Side-chain changes in a minibinder against a Gordonia DUF5642 protein

The target is a DUF5642 domain-containing protein from Gordonia.

Target sequence: MASRAIRTSGAMVSAAAVLALAVGCSDADAVSPEQQRAVDVTLTQADLPAGFHAAKLGKDELQQMTDQLVDSTKKAQVTPANCVAPGAMVKKIDTATVGVMAATNAEVAVSESVQFADDVDGGVDLRTARREVTGDCGTVHVAVTAGPVKGSDIDVTYSVLDLPRGRADDVLVVESRSRTVNGSKSGSMDLLVGNALVDGYLVTVQMSPIDGSGGLDRAAFADVFAKAVAKAAK

Starting binder: GVDLERIRKNPEFKEVAESLNKKNKKLLEMYLQRYEEEHKDEILSEEEQEELVQQAIFAARFMGAVGYFLELVFLLDN

This is the structural model for those sequences.
């Protein structure tokens, strides 16, 4: 029972939220009214703040980007052991049934997904997801034990941000800061991920920097997230 | 059809495309081939051709952001 909700909610809130945006539509089967609404209420170019430009990515491009992420996260040990590994789950998302938007401005990339919550494997529980990024799990260490990046040590620190709910039933907004070391190589990345439950729909917005000059733009993130919640509530 | 030469010669597109890792350069070529196929039977106005140039730039930028994330978080050498 608990593993169903914990698995899904944790994966969608963590640094792996980019993974949840994968997969274009390949299925011509019937789409339910709820699934069509998820697609219809996803943000478009007209909804975005000035300077952001939406990209029109297809299923094959999204799948290839997801595959790169999956291949990078083969086997890992997480400390503390009761915490969820960031990026451990990559799921196929059917863009006929899940709304997806990807956009950039000069400094950051943003993406959104909207999914009917009953379609989320394991269900959606943002309270459980909140526990996965706080307390003893507010800082996690990931030791990659196999695959192309074997020997990488990744430290992730989460901060929960207090953004307005608007018309959402619940929100969880998390900033993650990761630092990775493998031998003489190192890297660091900041990521914002916002999740909202809105009238039975899971709305996810993510922001990452485009290059090494960048911090995140929290004001732009808050604006996009509020717009995503408001559009999904209509 | 799509004027692929217009896209490839655009200075902003060239700059972004050249900055991509090898896997994402290939992905961008797949993207352009899809554009060409989707519009092969259409007569596109000058405005529509410019919109497709901008869309190619935006797609390349987003692919670059994903590659940057992979390079820094997973230390992938591309």
């Amino acid at each position: 029972m608990a593993s169903r909700a914990i698995r899904t909610s944790g994966a969608m809130v963590s640094a792996a939220a980019v993974l949840a945006l994968a997969v274009g539509c390949s299925d011509a089967d019937a789409v339910s009214p709820e699934q069509q609404r998820a697609v219809d209420v996803t943000l478009t170019q007209a909804d975005l703040p000035a300077g952001f430009h939406a990209a029109k990515l297809g299923k094959d491009e999204l799948q290839q980007m997801t595959d790169q992420l999956v291949d990078s996260t083969k086997k890992a040990q997480v400390t503390p052991a009761n915490c969820v590994a960031p990026g451990a789950m990559v799921k196929k998302i059917d863009t006929a049934t899940v709304g997806v938007m990807a956009a950039t401005n000069a400094e950051v990339a943003v993406s959104e997904s909207v999914q009917f919550a009953d379609d989320v494997d394991g269900g959606v529980d943002l309270r459980t997801a909140r526990r996965e990024v706080t307390g003893d799990c507010g800082t996690v260490h990931v030791a990659v034990t196999a695959g192309p990046v074997k020997g990488s040590d990744i430290d992730v620190t989460y901060s929960v941000l207090d953004l307005p709910r608007g018309r959402a039933d619940d929100v969880l907004v998390v900033e993650s800061r990761s630092r990775t070391v493998n031998g003489s190589k190192s890297g660091s990345m900041d990521l914002l991920v916002g999740n909202a439950l809105v009238d039975g729909y899971l709305v996810t917005v993510q922001m990452s920097p485009i290059d090494g000059s960048g911090g995140l733009d929290r004001a732009a993130f808050a604006d996009v997230f509020a717009k995503a919640v408001a559009k999904a509530a209509k | 059809g799509v004027d692929l030469e217009r896209i490839r010669k655009n200075p902003e597109f060239k700059e972004v495309a050249e900055s991509l890792n090898k896997k994402n350069k290939k992905l961008l070529e797949m993207y352009l081939q899809r554009y060409e196929e989707e519009h092969k039977d259409e007569i596109l106005s000058e405005e529509e051709q410019e919109e497709l140039v901008q869309q190619a730039i935006f797609a390349a930028r987003f692919m670059g952001a994903v590659g940057y994330f992979l390079e820094l978080v997973f230390l992938l050498d591309n």

Every structure and every shift in binding described here comes from computation, and none has been measured at the bench.

Q: Is the binder change L27K expected to enhance or reduce affinity?

A: It is expected to reduce it sharply. In helix 3 of the binder, L27 rests against the target's helical residues E61, Q64 and M65. With lysine there, the binder cannot be placed reliably, which suggests that this spot needs a nonpolar side chain despite the nearby glutamate. The starting design remains the current lead.

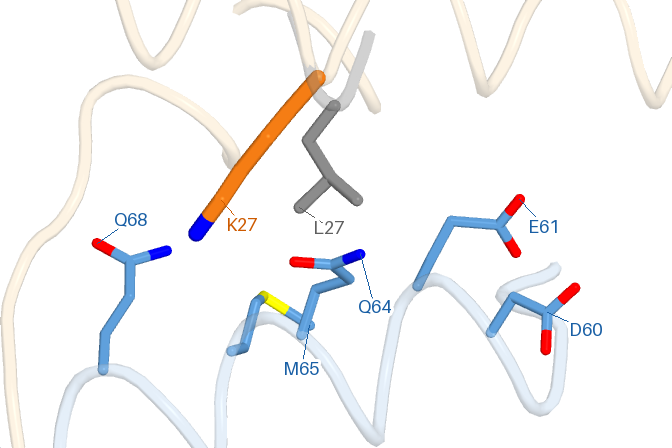
L27K beside target E61, Q64 and M65, with the old side chain gray, the new one orange and target residues blue. In every panel, a dashed line is a polar contact in that particular model; the text goes by what most predictions agree on, which may be fewer bonds.

Q: Is complex formation favoured or disfavoured by Q55R?

A: Disfavoured, by prediction. Q55, in binder helix 4, hydrogen-bonds to the backbone of target K56. Arginine still touches K56 but gives up that bond, perhaps because it is too long. Binder Y31 gains a bond to the backbone of target A55, while binder Y68 loses contacts along target P209 to D211.

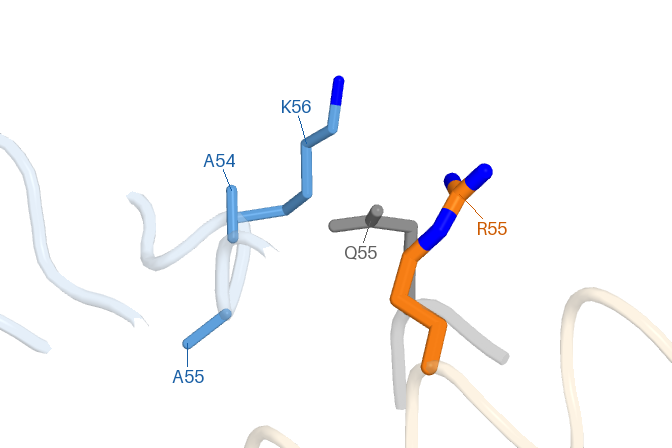
Q55R with target A54, A55 and K56.

Q: Is binding diminished in the R34V mutant?

A: Yes, predicted binding falls steeply. From helix 3, binder R34 forms a salt bridge with target E61 and a hydrogen bond to the backbone of target K56. A short, nonpolar valine can supply neither, which probably explains why no dependable complex emerges.

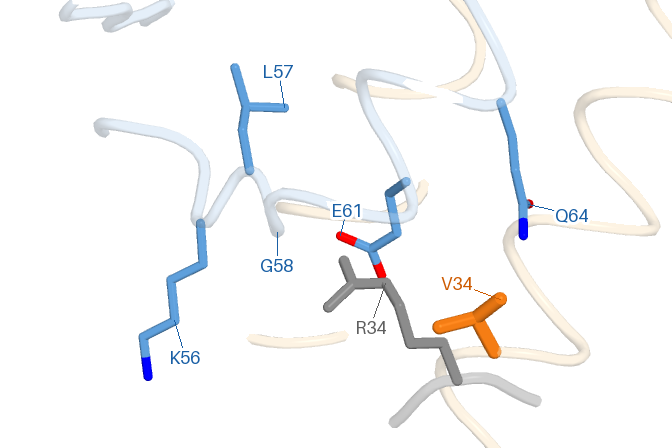
R34V near target K56, L57 and E61.

Q: Should we expect A59M to raise or lower affinity?

A: We should expect it to lower affinity greatly. Binder A59, in helix 4, only grazes target A55 and L57. The mutant has no trustworthy bound arrangement to inspect, but a reasonable inference is that methionine needs more room than the site offers.

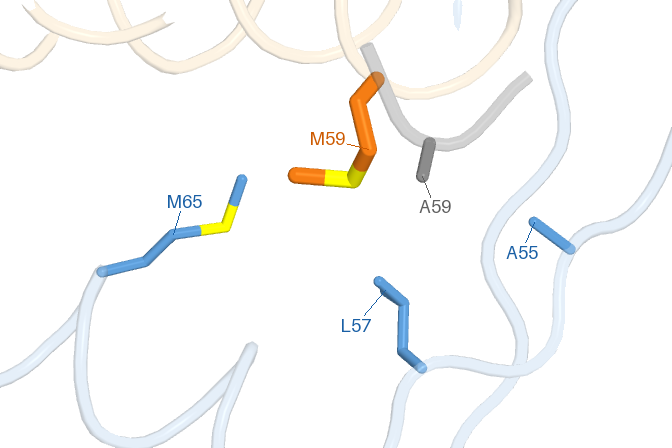
A59M with target A55, L57 and M65.

Q: Does N21Y favour or disfavour the complex?

A: It is predicted to disfavour it. N21 sits in a binder loop and brushes target Q68, whereas tyrosine finds no lasting partner. Further off, binder F58 loses target A55, and binder Y68 loses target P209 and its bond to the D211 backbone. The local contacts do not explain these distant losses.

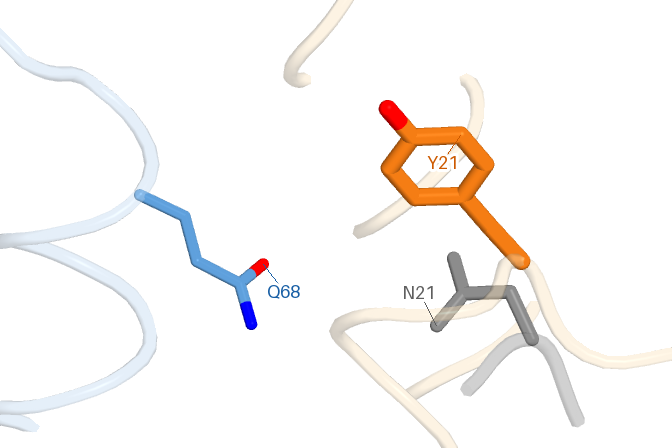
N21Y and target Q68.

Q: Does the R61P mutant bind less well?

A: Yes, far less well in the prediction. Binder R61 makes only glancing contact with target T104, yet the mutant has no convincing placement. The likely cause lies within the binder: proline lacks the backbone NH that a helix needs, and here it falls in the middle of helix 4.

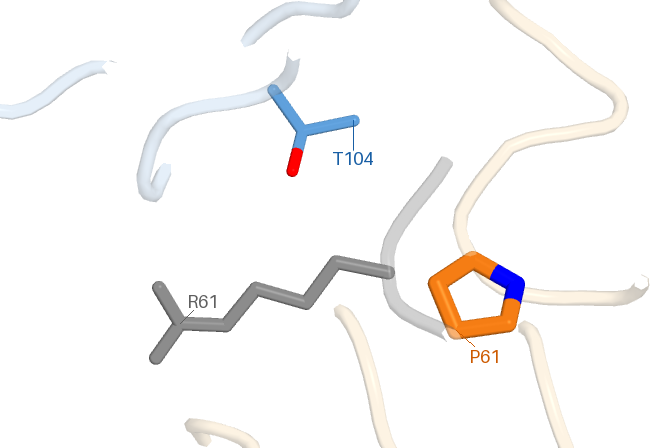
R61P and target T104.

Q: Is F74L expected to be affinity-enhancing or affinity-reducing?

A: It is expected to be reducing. At the end of helix 4, binder F74 lies against target L69, S72 and T73. Leucine keeps only S72, and binder Y68 also loses contacts along target P209 to D211. Being hydrophobic seems insufficient here without the reach of the ring.

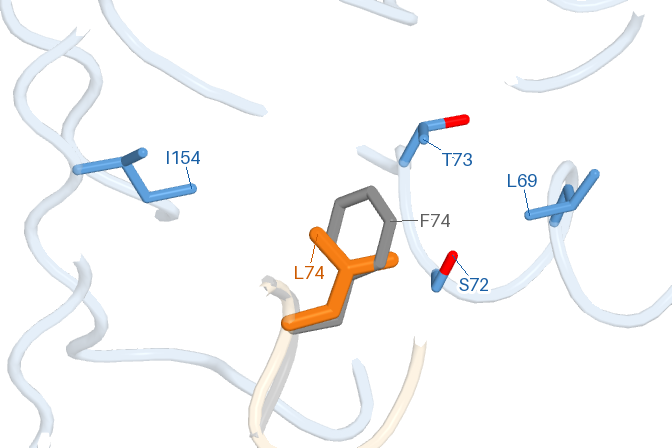
F74L with target L69, S72, T73 and I154.

Q: Is formation of the complex helped or hindered by G64K?

A: It is predicted to be helped greatly. Binder G64, in helix 4, has no stable contact with the target. Lysine reaches a target loop, lying along I210 and D211 and forming a salt bridge with D211. Binder R61 also meets target I210, although binder Y68 loses its bond to the D211 backbone. The charge pair probably drives the gain, and replacing glycine may also steady the helix. This mutant becomes the current lead.

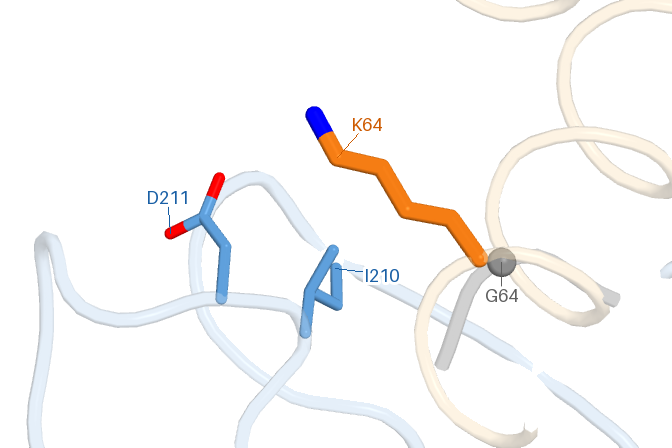
G64K with target I210 and D211.

Q: Is binding diminished when L75K is added to this lead?

A: Yes, predicted binding is diminished. In the loop after helix 4, binder L75 covers target strand residues T180, V181, N182, K185 and S186. Lysine touches target V149, N182 and K185, bringing positive charge close to K185, and binder V73 loses its backbone hydrogen bond to target T180. Repulsion and poorer packing may both contribute.

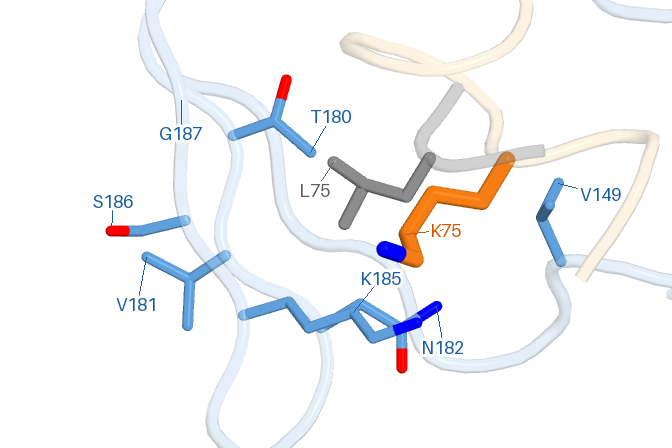
L75K with target V149, T180, N182 and K185.

Q: Would L76S be expected to strengthen or weaken binding?

A: It is expected to weaken it. Binder L76, in the same loop, leans on target V149, while serine holds no consistent contact. The simplest reading is that a small polar group cannot replace this hydrophobic pairing.

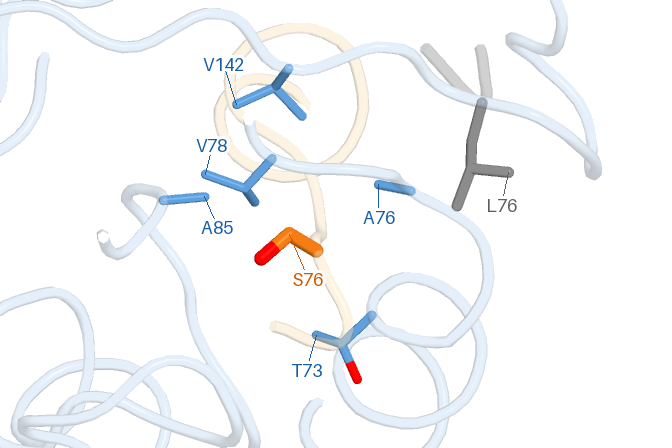
L76S, with the old binder overlaid on the new pose, showing target T73, A76, V78, A85 and V142.

Q: Is the complex favoured or disfavoured by L75Q?

A: Disfavoured, as computed. Glutamine touches target V149, S152 and T180, giving up most of the strand surface that leucine covers. The backbone bond to target T180 passes from binder V73 to L72, and these two lose their packing against target M189 and S188, respectively. Since neutral glutamine falls short as lysine does, the shared cause is probably the loss of leucine's nonpolar fit.

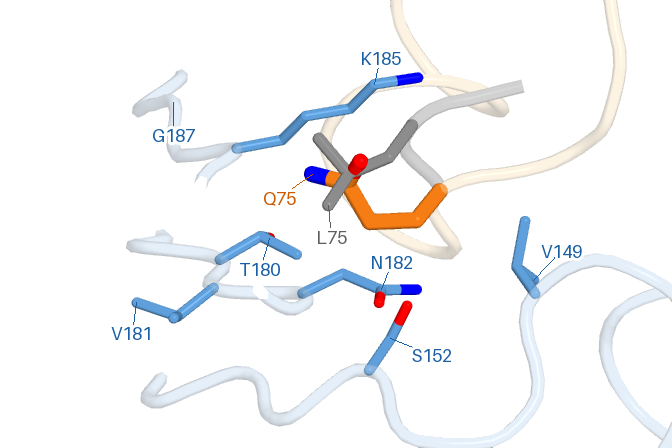
L75Q with target V149, S152, T180 and N182.

Q: Does binding decline in the F74E mutant?

A: Yes, the predicted decline is severe. In the current lead, binder F74 nestles against target S72, T73 and I154. Glutamate leaves the binding arrangement unresolved, plausibly because it removes the ring and puts a charge where there is no opposite charge to meet it.

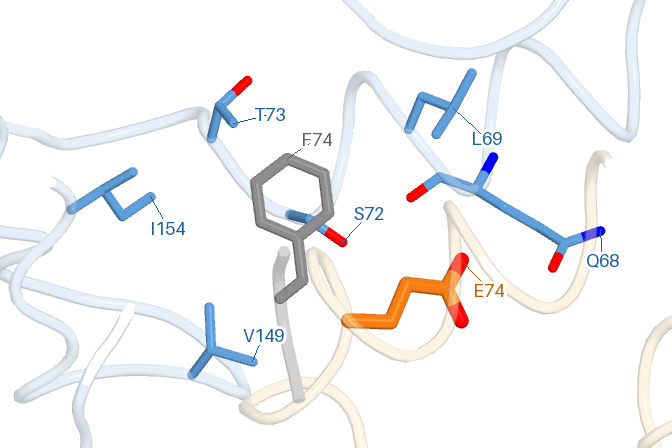
F74E, overlaid on the earlier pose, with target S72, T73, V149 and I154.

Q: Is A59G expected to enhance or reduce affinity?

A: Neither; expected affinity is about the same. Glycine skims target A55 and L57 just as alanine does, and binder Y31 picks up contact with target K56. Taken with A59M, this suggests that position 59 mainly needs to be small. The current lead keeps its alanine.

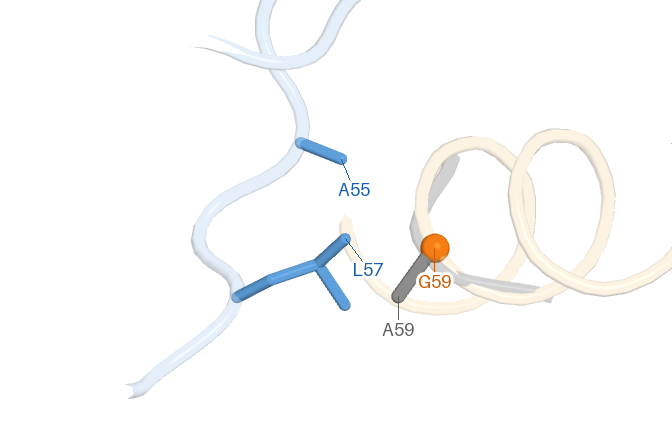
A59G with target A55 and L57.

Q: Does F74R favour or disfavour complex formation?

A: It strongly disfavours it in the prediction. Arginine keeps none of the ring's contacts with target S72, T73 and I154. Binder K64 also stops packing against target D211, and binder Y68 leaves target P209 and I210 while bonding to the backbone of S188. At position 74, a smaller hydrophobe appears costly, and a charge of either sign much more so.

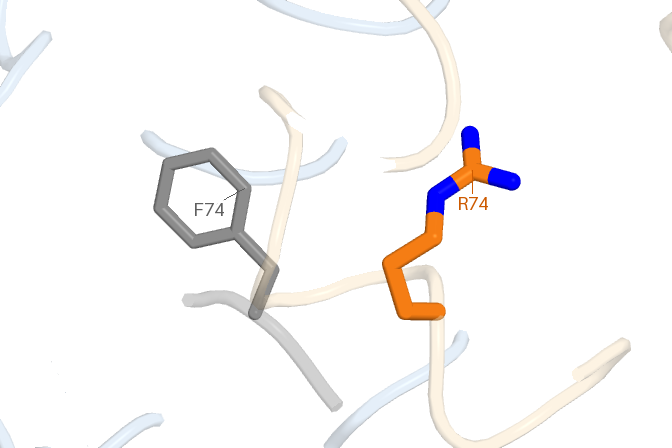
F74R, with the old binder overlaid on the new pose.

Q: Is binding diminished in the L72T mutant?

A: No, it is predicted to be enhanced. Near the end of helix 4, threonine touches the same target strand residues as leucine: G187, S188 and M189. The new contacts arise elsewhere, as binder F62 and V66 meet target V18, and binder F69 meets target A17. A smaller side chain may let the helix settle differently, though the local contacts do not show why. L72T joins G64K in the current lead.

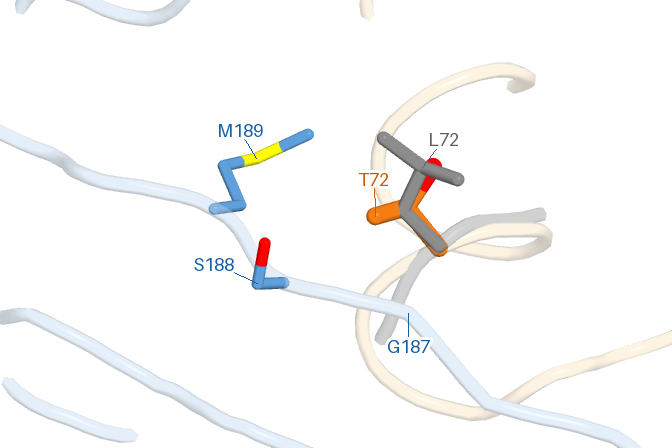
L72T with target G187, S188 and M189.

Q: Should M63Y be expected to raise or lower affinity?

A: It is expected to lower it by a wide margin. Binder M63, in helix 4, lightly touches target L57, E61 and M65. Tyrosine presses on E61 and M65, and binder V66 and F74 gain target L19 and L69, respectively. However, binder L27 loses target E61, binder Y31 loses target L57, and binder F62 loses target S111. The rigid ring seems to win its contacts by displacing more useful ones.

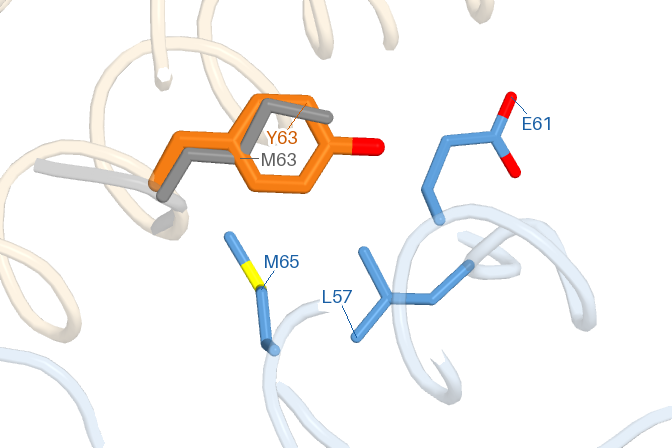
M63Y with target L57, E61 and M65.

Q: Is complex formation favoured or disfavoured by F58A?

A: Favoured, by prediction. From helix 4, alanine still touches target H53 and A55, as phenylalanine does. Binder Q54 now reaches target H53, binder R61 reaches target N105, and binder Y31 bonds to the backbone of target A55, although binder Q55 loses its bonds to the backbone of target A54 and K56. Removing the ring may let its neighbours approach more closely. The change is carried forward.

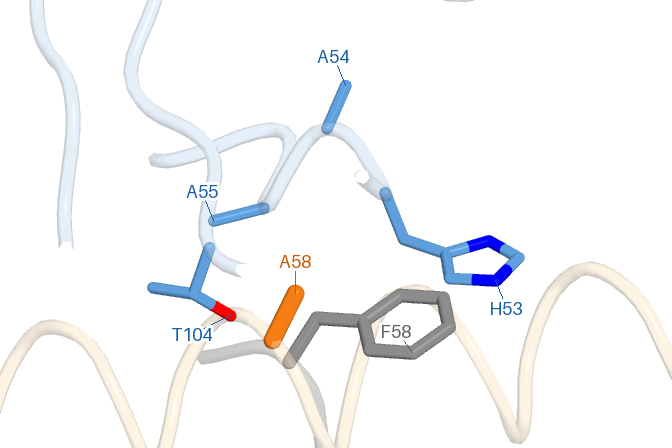
F58A with target H53, A54, A55 and T104.

The best design of the series carries F58A, G64K and L72T, and its predicted binding is far better than that of the start, with a confidently modelled interface.

Final binder: GVDLERIRKNPEFKEVAESLNKKNKKLLEMYLQRYEEEHKDEILSEEEQEELVQQAIAAARFMKAVGYFLETVFLLDN

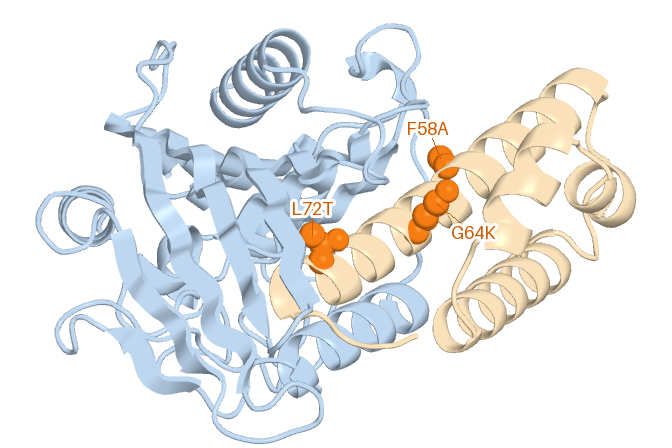
The whole final complex, with the target pale blue, the binder pale orange and the side chains that differ from the start as orange spheres.

What, then, does this target want from a binder? The predictions favour a hydrophobic core, with binder L27, F62, V66, F69 and L70 against the target helix bearing M65 and L69. They also favour an aromatic ring at binder position 74, by target S72, T73 and I154, and leucines at 75 and 76, against the target's T180 strand and V149 loop.

Around that core, they favour positive side chains with an acidic partner: binder R34 with target E61, and binder K64 with target D211. Binder Y31 and Y68 add packing and hydrogen bonds to the target backbone. Small residues suit binder positions 58 and 59, threonine is preferred to leucine at 72, and glutamine to arginine at 55.

On the binder, the predictions argue against lysine at 27, either charge at 74, polar replacements at 75 and 76, added bulk at 21, 59 or 63, and proline in the middle of helix 4.